Student: What is the target?

Tutor: A protein from Verrucomicrobiales containing a tyrosine-specific protein phosphatase domain; this sequence may be just one domain of it.

Student: Target sequence: MFIERLQRELAICSAIQIGPFLAREPDRWHVVSIHDPIQAEADLAKAKSALQLSFEDALPTPGDDTPGPKPAHLQSFLAFAGSTAHEPLVLQCWAGRSRSTAMALVLIVKELHAQGLTGSELVTTSVDILLSLRPNANPNRFVLRLGLDQFLPPEIAQKLSTALIREPRLKANFL

Starting minibinder, 66 residues: QKETEEDLEEILERAEKQAKRAMKRARRRSKGKKDNSEYEKLYEKYKKLMEELLQYLKKKLAEEEA

Predicted complex (target, then binder):
């Protein structure tokens, strides 16, 4: 779906959707594919370019080797999204509801914040765009917070991530 | 059609959550031990089950679109 506010075509897919999705338009889509270490990597041969990320949809345990989301994953994502700016981008994870939607929300917020949106307008507009891409979105809260930490002061990132997940339409998907 | 995909995606999500819960418990039991073979066996089991489930659900989706 082309997003006018971002001047970019975006999509979100599950593991069962990504193959047919790429096959419809070979060599057109940049892909960010997120898998848990116990999951096979998606077949991205028909992607224009790809970033494969491996982490589980869970809390990272401090000071250990837990394969949860880490800052480096969000740094790689944002660098990839930047290097492919204004080109079609699809985000994919296992169910297409948690890790990929959190990454999408990070990118949406980053772009709108760079345009000067703040406060309730930033929250409402970001959620409008996310739900237009994936109506059942249930973003992973740790991926979201780690992503916002990359470009916002910690206090602002905390308040904004809380406001996003408490937004009524998005909060309804958590139940 | 859309509702069918959402149903299959819920199955994927539940299977992932169940697998991760079991592996988290096995990881805790292995903590501080030299032998983590229980965790490693469980890991390989769920890796295989995740792949089998994915292939089954892809087939189900393709049948419904036919």
């Amino acid at each position: 779906m082309f997003i006018e506010r971002l001047q970019r075509e975006l999509a979100i897919c599950s593991a069962i959707q990504i193959g047919p999705f790429l096959a419809r338009e070979p060599d057109r889509w940049h892909v960010v594919s997120i898998h848990d270490p116990i999951q096979a990597e998606a077949d991205l041969a028909k992607a224009k370019s790809a970033l494969q990320l491996s982490f589980e949809d869970a809390l990272p345990t401090p000071g250990d080797d837990t394969p949860g989301p880490k800052p480096a994953h969000l740094q790689s994502f944002l660098a990839f999204a930047g290097s492919t700016a204004h080109e079609p981008l699809v985000l994919q994870c296992w169910a297409g509801r948690s890790r990929s939607t959190a990454m999408a929300l990070v990118l949406i917020v980053k772009e709108l914040h760079a345009q000067g949106l703040t406060g309730s307008e930033l929250v409402t507009t970001s959620v409008d765009i996310l739900l237009s891409l994936r109506p059942n979105a249930n973003p992973n809260r740790f991926v979201l917070r780690l992503g916002l930490d990359q470009f916002l002061p910690p206090e602002i990132a905390q308040k904004l991530s809380t406001a996003l997940i408490r937004e009524p339409r998005l909060k309804a998907n958590f139940l | 059609q859309k509702e069918t995909e959402e149903d299959l995606e819920e199955i994927l999500e539940r299977a992932e959550k169940q697998a991760k819960r079991a592996m988290k418990r096995a990881r805790r039991r292995s903590k501080g031990k030299k032998d983590n073979s229980e965790y490693e066996k469980l890991y390989e089991k769920y890796k295989k089950l995740m792949e089998e489930l994915l292939q089954y659900l892809k087939k189900k989706l393709a049948e419904e679109e036919a």

Where does it sit?

Tutor: Its two helices lie against a site made mostly of target loops, including hydrophobic Ile16, Ile38 and Trp94 and charged Asp36, Glu56, Arg97 and Arg99. Structures and effects on binding are all model predictions, untested by any assay. Each variant is compared with the template, the best binder so far.

Student: What does Glu16→Ile/Ala19→Gln do to affinity?

Tutor: It sharply lowers predicted affinity, leaving no reliable pose. In helix 1, Glu16 forms a salt bridge with the target's Arg99 and a hydrogen bond with its Gln39, both impossible for isoleucine. Ala19 only grazes the target's Ile38, but either mutation could contribute.

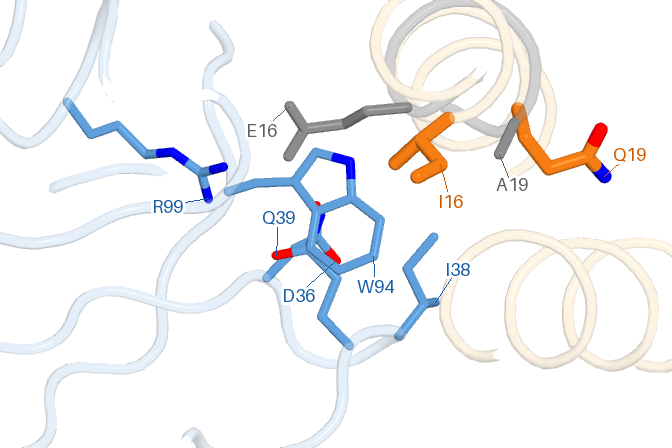
Glu16→Ile/Ala19→Gln laid onto the template's pose near target Gln39, Trp94 and Arg99, with old side chains gray, new ones orange and target residues blue. The close-ups each come from a single predicted structure, whose polar contacts are dashed; some don't hold up in repeat predictions, and the text doesn't count them.

Student: Does Lys47→Glu reduce the binder's hold?

Tutor: Yes, the predicted hold is reduced. Both side chains rest against the target's Ile38 from helix 2, so the contacts don't explain it.

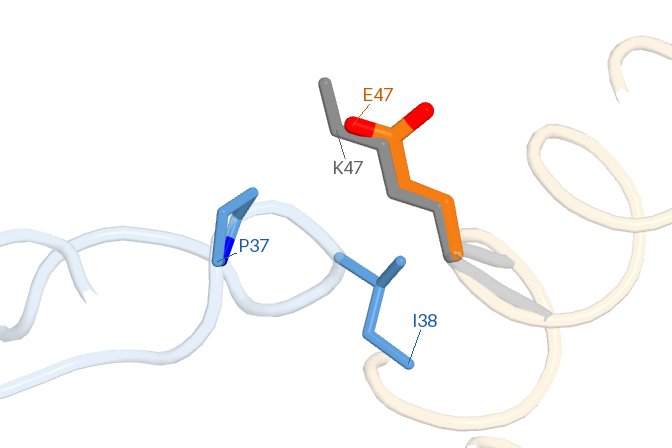
Lys47→Glu beside target Pro37 and Ile38.

Student: Does Met50→Lys strengthen binding?

Tutor: No, predicted binding gets much weaker, and the pose becomes uncertain. Met50, in helix 2, nestles against the target's Ile38 and Trp94. Putting a charge between those hydrophobic groups is probably costly.

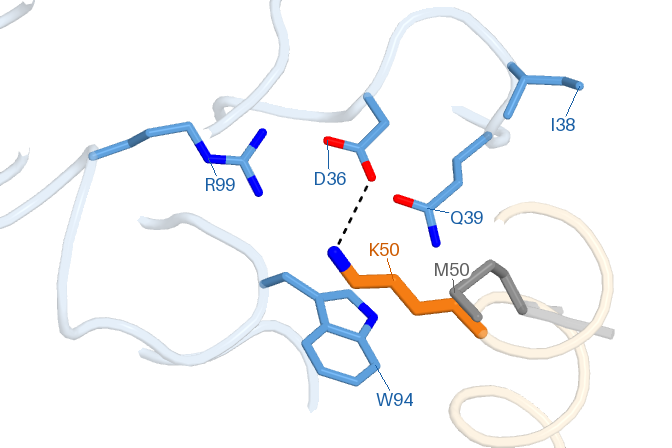
Met50→Lys near target Ile38 and Trp94.

Student: Might Leu57→Lys bind more poorly?

Tutor: Yes, far poorer binding is expected, with no dependable pose. Leu57 only brushes the target's Ile16, so lost contact explains little. Perhaps this leucine helps hold the binder's helices together.

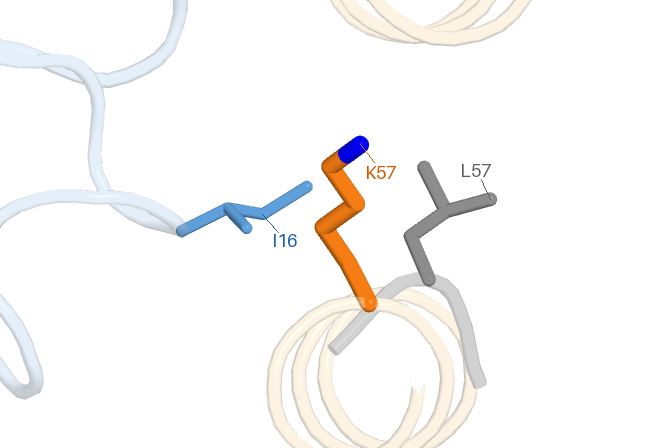
Leu57→Lys near target Ile16.

Student: Does Leu12→Asn/Glu16→Leu compromise recognition?

Tutor: Yes, severely in the prediction, which cannot place the binder reliably. In the template, Leu12 lies against the target's Trp94 and shares a backbone hydrogen bond with it. Asparagine offers less hydrophobic surface, while leucine at 16 cannot pair with the target's Arg99. Their effects can't be separated.

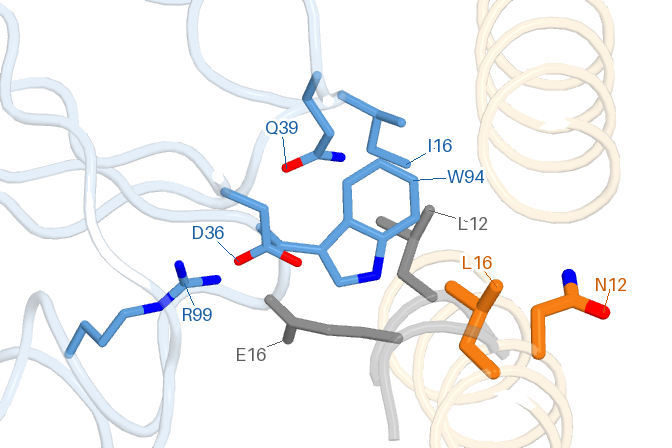
Leu12→Asn/Glu16→Leu near target Ile16, Trp94 and Arg99.

Student: What does Arg27→Glu/Tyr46→Phe do to affinity?

Tutor: Nothing meaningful; predicted affinity holds steady. Position 27, in helix 1, loses its salt bridge to the target's Glu56 and puts a like charge near its Asp64, suggesting that bridge is dispensable. Either ring at 46 just skims the target's Ile38.

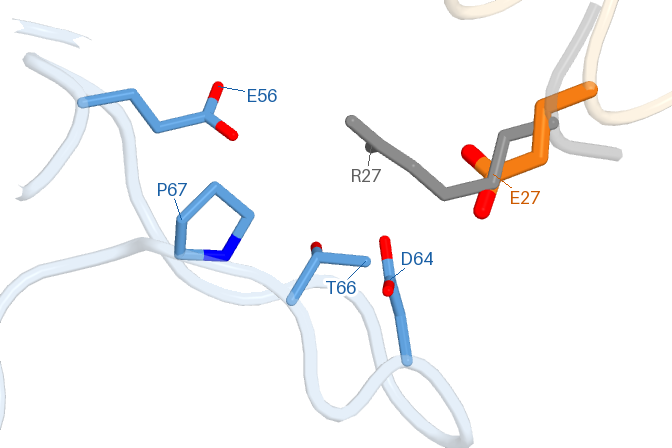
Arg27→Glu near target Glu56 and Asp64.

Student: Does Glu9→Asp/Leu12→Arg loosen the hold?

Tutor: Yes, the predicted hold is greatly reduced, and no trustworthy pose emerges. Glu9, in helix 1, hydrogen-bonds to the target's Ser14 and Gln17 and pairs with its Arg134. Aspartate has less reach, and arginine brings a bulky charge where Leu12 meets the target's Trp94. Either might be responsible.

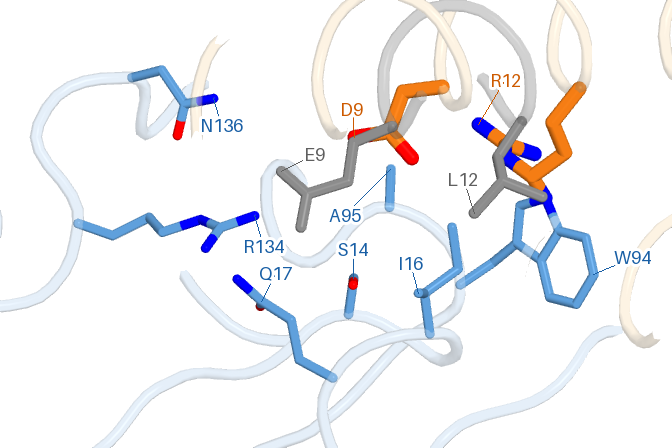
Glu9→Asp/Leu12→Arg near target Ser14, Gln17, Trp94 and Arg134.

Student: Does Glu13→Tyr/Lys24→Arg strengthen binding?

Tutor: Yes, it is predicted to, and this becomes the template. In helix 1, Glu13's salt bridge to the target's Arg97 gives way to a ring lying against that arginine and Ala95, plus a hydrogen bond to target Asn138. The binder's Glu10 takes over the bridge, and its Leu12 gains contact with target Ile16. Arg24 pairs with the target's Glu56, where Lys24 had no lasting contact, so neither mutation gets sole credit.

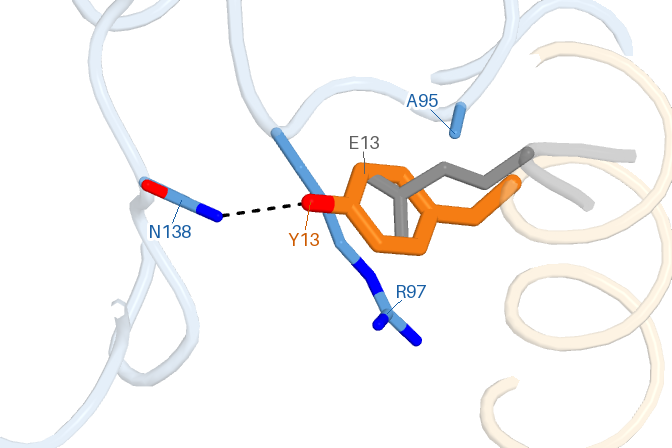
Glu13→Tyr with target Ala95, Arg97 and Asn138.

Student: Might Glu6→Arg/Leu8→Met bind more poorly?

Tutor: No; predicted binding is similar. Early in helix 1, Glu6 hardly reaches the target's Arg97, and arginine finds no stable partner. Methionine preserves Leu8's hydrophobic contact with target Ile16. The binder's Met23 and Arg27 lose contacts with target Ile38 and Asp64 respectively, at no evident cost.

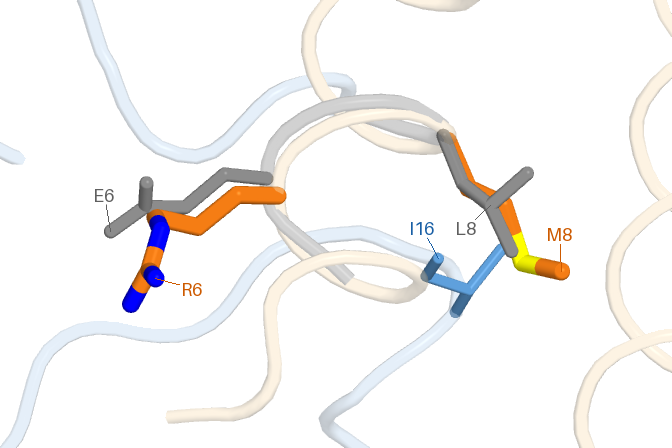
Glu6→Arg/Leu8→Met near target Ile16.

Student: Does Glu51→Arg/Lys58→Tyr compromise recognition?

Tutor: Yes, predicted recognition is badly compromised. Yet in helix 2, position 51 still only grazes the target's Ala40, and 58 still leans on its Ile16. The contacts reveal neither the cause nor the mutation responsible.

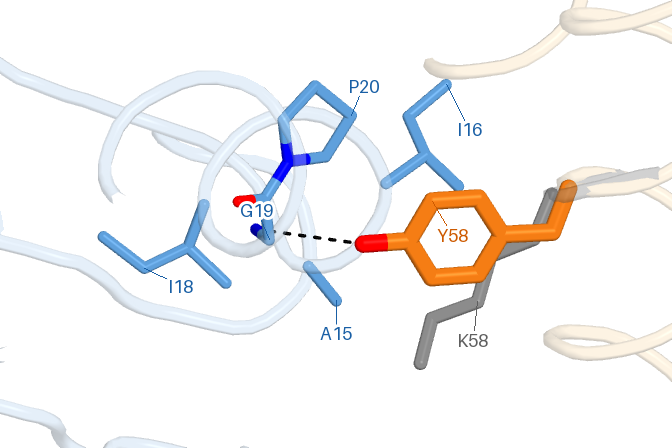
Lys58→Tyr near target Ala15, Ile16 and Pro20.

Student: What does Glu9→Asn do to affinity?

Tutor: It raises predicted affinity and is carried into the template. Asparagine keeps the hydrogen bonds to the target's Ser14 and Gln17, while giving up packing on its Ser14 and Ile16 and the bridge to its Arg134. The binder's Glu6 now engages target Arg134 and Asn136, and Leu12 reaches target Ala95, though Glu5 stops packing against target Gln17. A shorter, neutral side chain may let its neighbors settle better.

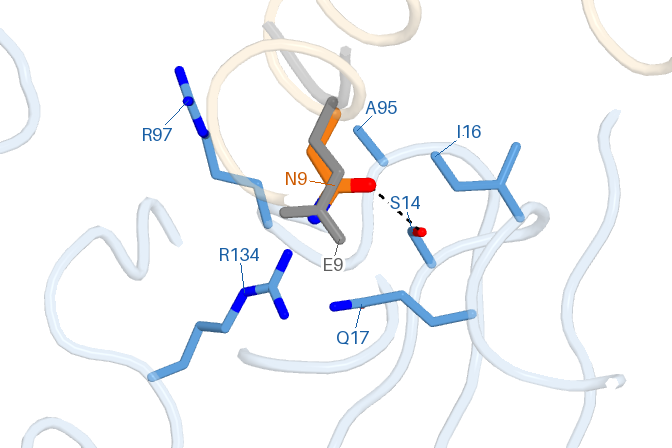
Glu9→Asn near target Ser14, Gln17 and Arg134.

Student: Does Glu16→Phe reduce the hold?

Tutor: Yes, the predicted hold falls steeply. The ring touches the target's Asp36, Ile38, Gln39, Asp57 and Trp94, but the hydrogen bond to Gln39 and bridge to target Arg99 vanish, as does Leu12's contact with target Ala95. Glutamate's polar pairing apparently outweighs its closeness to the two aspartates, which also fits the isoleucine and leucine variants.

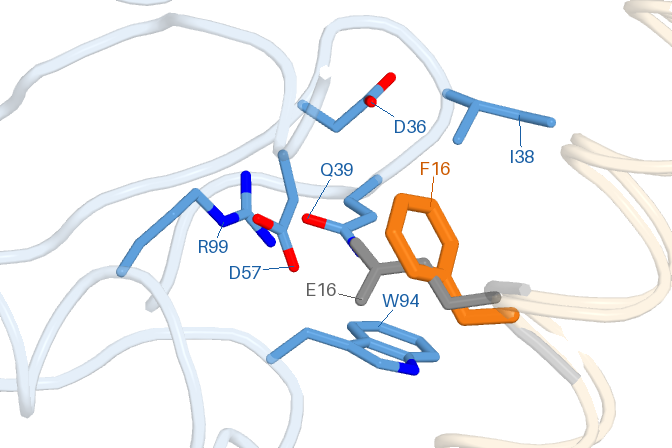
Glu16→Phe among target Asp36, Gln39, Trp94 and Arg99.

Student: Does Lys31→Arg strengthen binding?

Tutor: No, predicted binding stays roughly where it was. From the binder's loop, lysine brushes the target's Gly63, and arginine also brushes its Asp64. The charge is conserved, and these contacts seem too faint to matter.

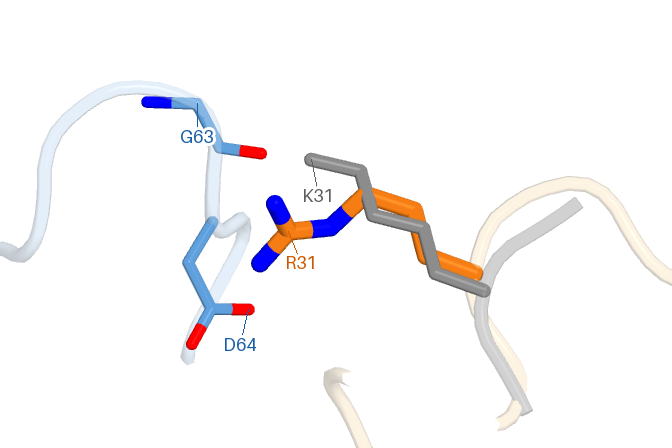
Lys31→Arg near target Gly63 and Asp64.

Student: Might Asn9→Leu/Leu61→Tyr bind more poorly?

Tutor: Yes, poorer binding is expected. Leu9 rests on the target's Ile16 and Gln17 but cannot make asparagine's hydrogen bonds. Binder Glu6 loses target Arg134 and Asn136, and binder Leu8 loses target Ile16. Late in helix 2, Tyr61 extends leucine's contact with the target's Ile16 to its Gln17 and Pro20. Lost polar bonds are a plausible cause, but the tyrosine may also contribute.

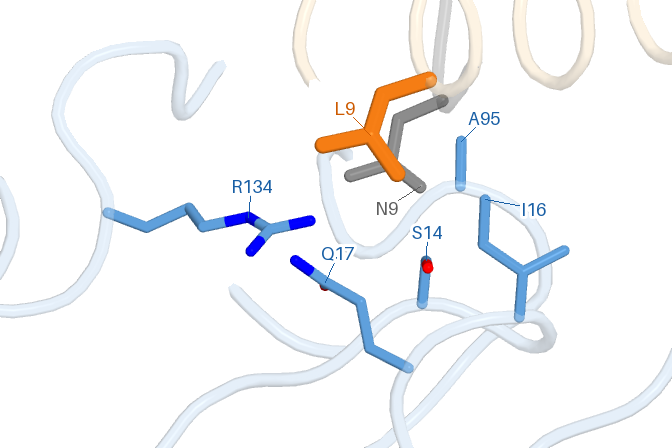
Asn9→Leu near target Ser14, Ile16 and Gln17.

Student: Does Leu12→Met/Leu61→Tyr compromise recognition?

Tutor: Yes, predicted recognition suffers. Met12 keeps the target's Ile16 and Trp94, backbone hydrogen bond included, but trades its Ala95 for Ala15. Tyr61 spreads out as before. Appearing in both weaker variants makes it suspect, though it is never tried alone.

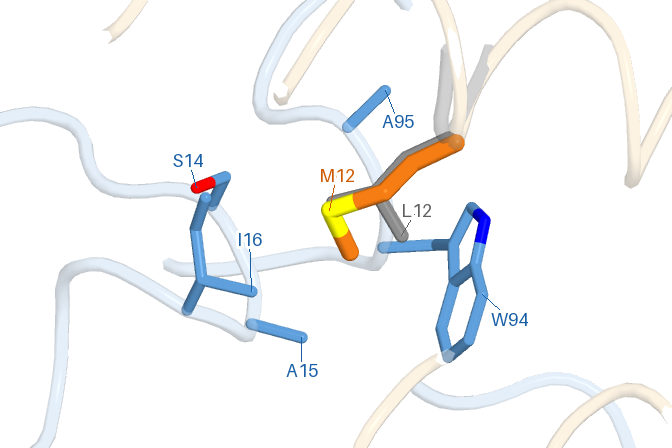
Leu12→Met near target Ala15, Trp94 and Ala95.

Student: What does Glu10→Ser do to affinity?

Tutor: Little; predicted affinity is about unchanged. A hydrogen bond replaces the salt bridge from helix 1 to the target's Arg97, and seems to suffice, even as binder Tyr43 loses its contacts with target Pro37.

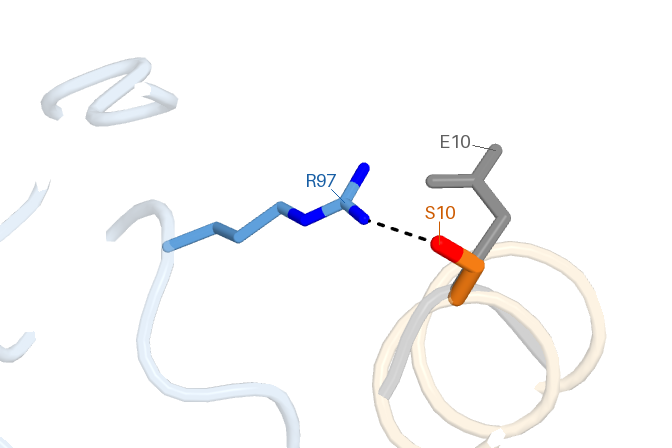
Glu10→Ser beside target Arg97.

Student: Does Arg25→Glu reduce the hold?

Tutor: No, the predicted hold is essentially unaffected. Neither side chain at this helix 1 position has a persistent target contact, which probably makes the charge reversal tolerable.

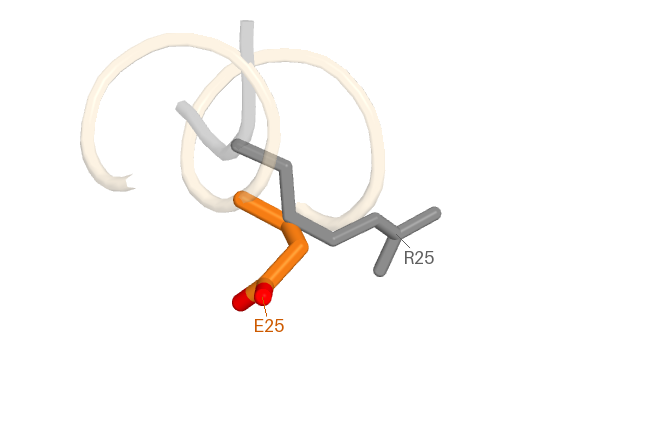
Arg25→Glu, with no target residue close enough to draw.

Student: Which design is best overall?

Tutor: The one carrying Glu9→Asn/Glu13→Tyr/Lys24→Arg. It is predicted to bind better than the start, with a confidently modelled interface, although Arg24's bridge to the target's Glu56 does not persist there.

Final sequence: QKETEEDLNEILYRAEKQAKRAMRRARRRSKGKKDNSEYEKLYEKYKKLMEELLQYLKKKLAEEEA

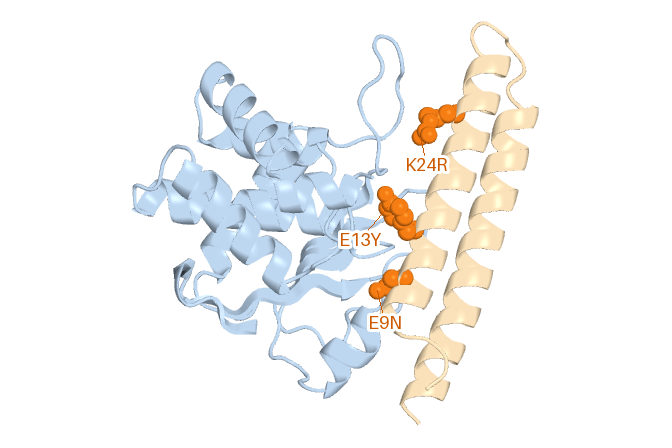
The final complex, with the target pale blue, the binder pale orange and side chains differing from the start as orange spheres.

Student: So what does this target want from a binder?

Tutor: The predictions favor hydrophobic packing around the target's Ile16, Ile38 and Trp94, supplied by the binder's Leu12, Met50 and Leu54, with leucine kept at 57 and lysine at 47. Alongside, they favor specific polar partners: glutamate at binder position 16 for target Arg99 and Gln39, and a short, neutral amide at 9 for target Ser14 and Gln17. Tyrosine at 13 appears to suit the target's Ala95, Arg97 and Asn138, though it arrives together with Arg24.

They disfavor lysine at binder positions 50 or 57, glutamate at 47 and hydrophobic replacements at 16. Evidence from paired mutations also cautions against replacing Leu12 or putting tyrosine at 58 or 61, while positions 10, 25, 27 and 31 tolerate the changes tried. Touching more of the target does not by itself improve predicted binding.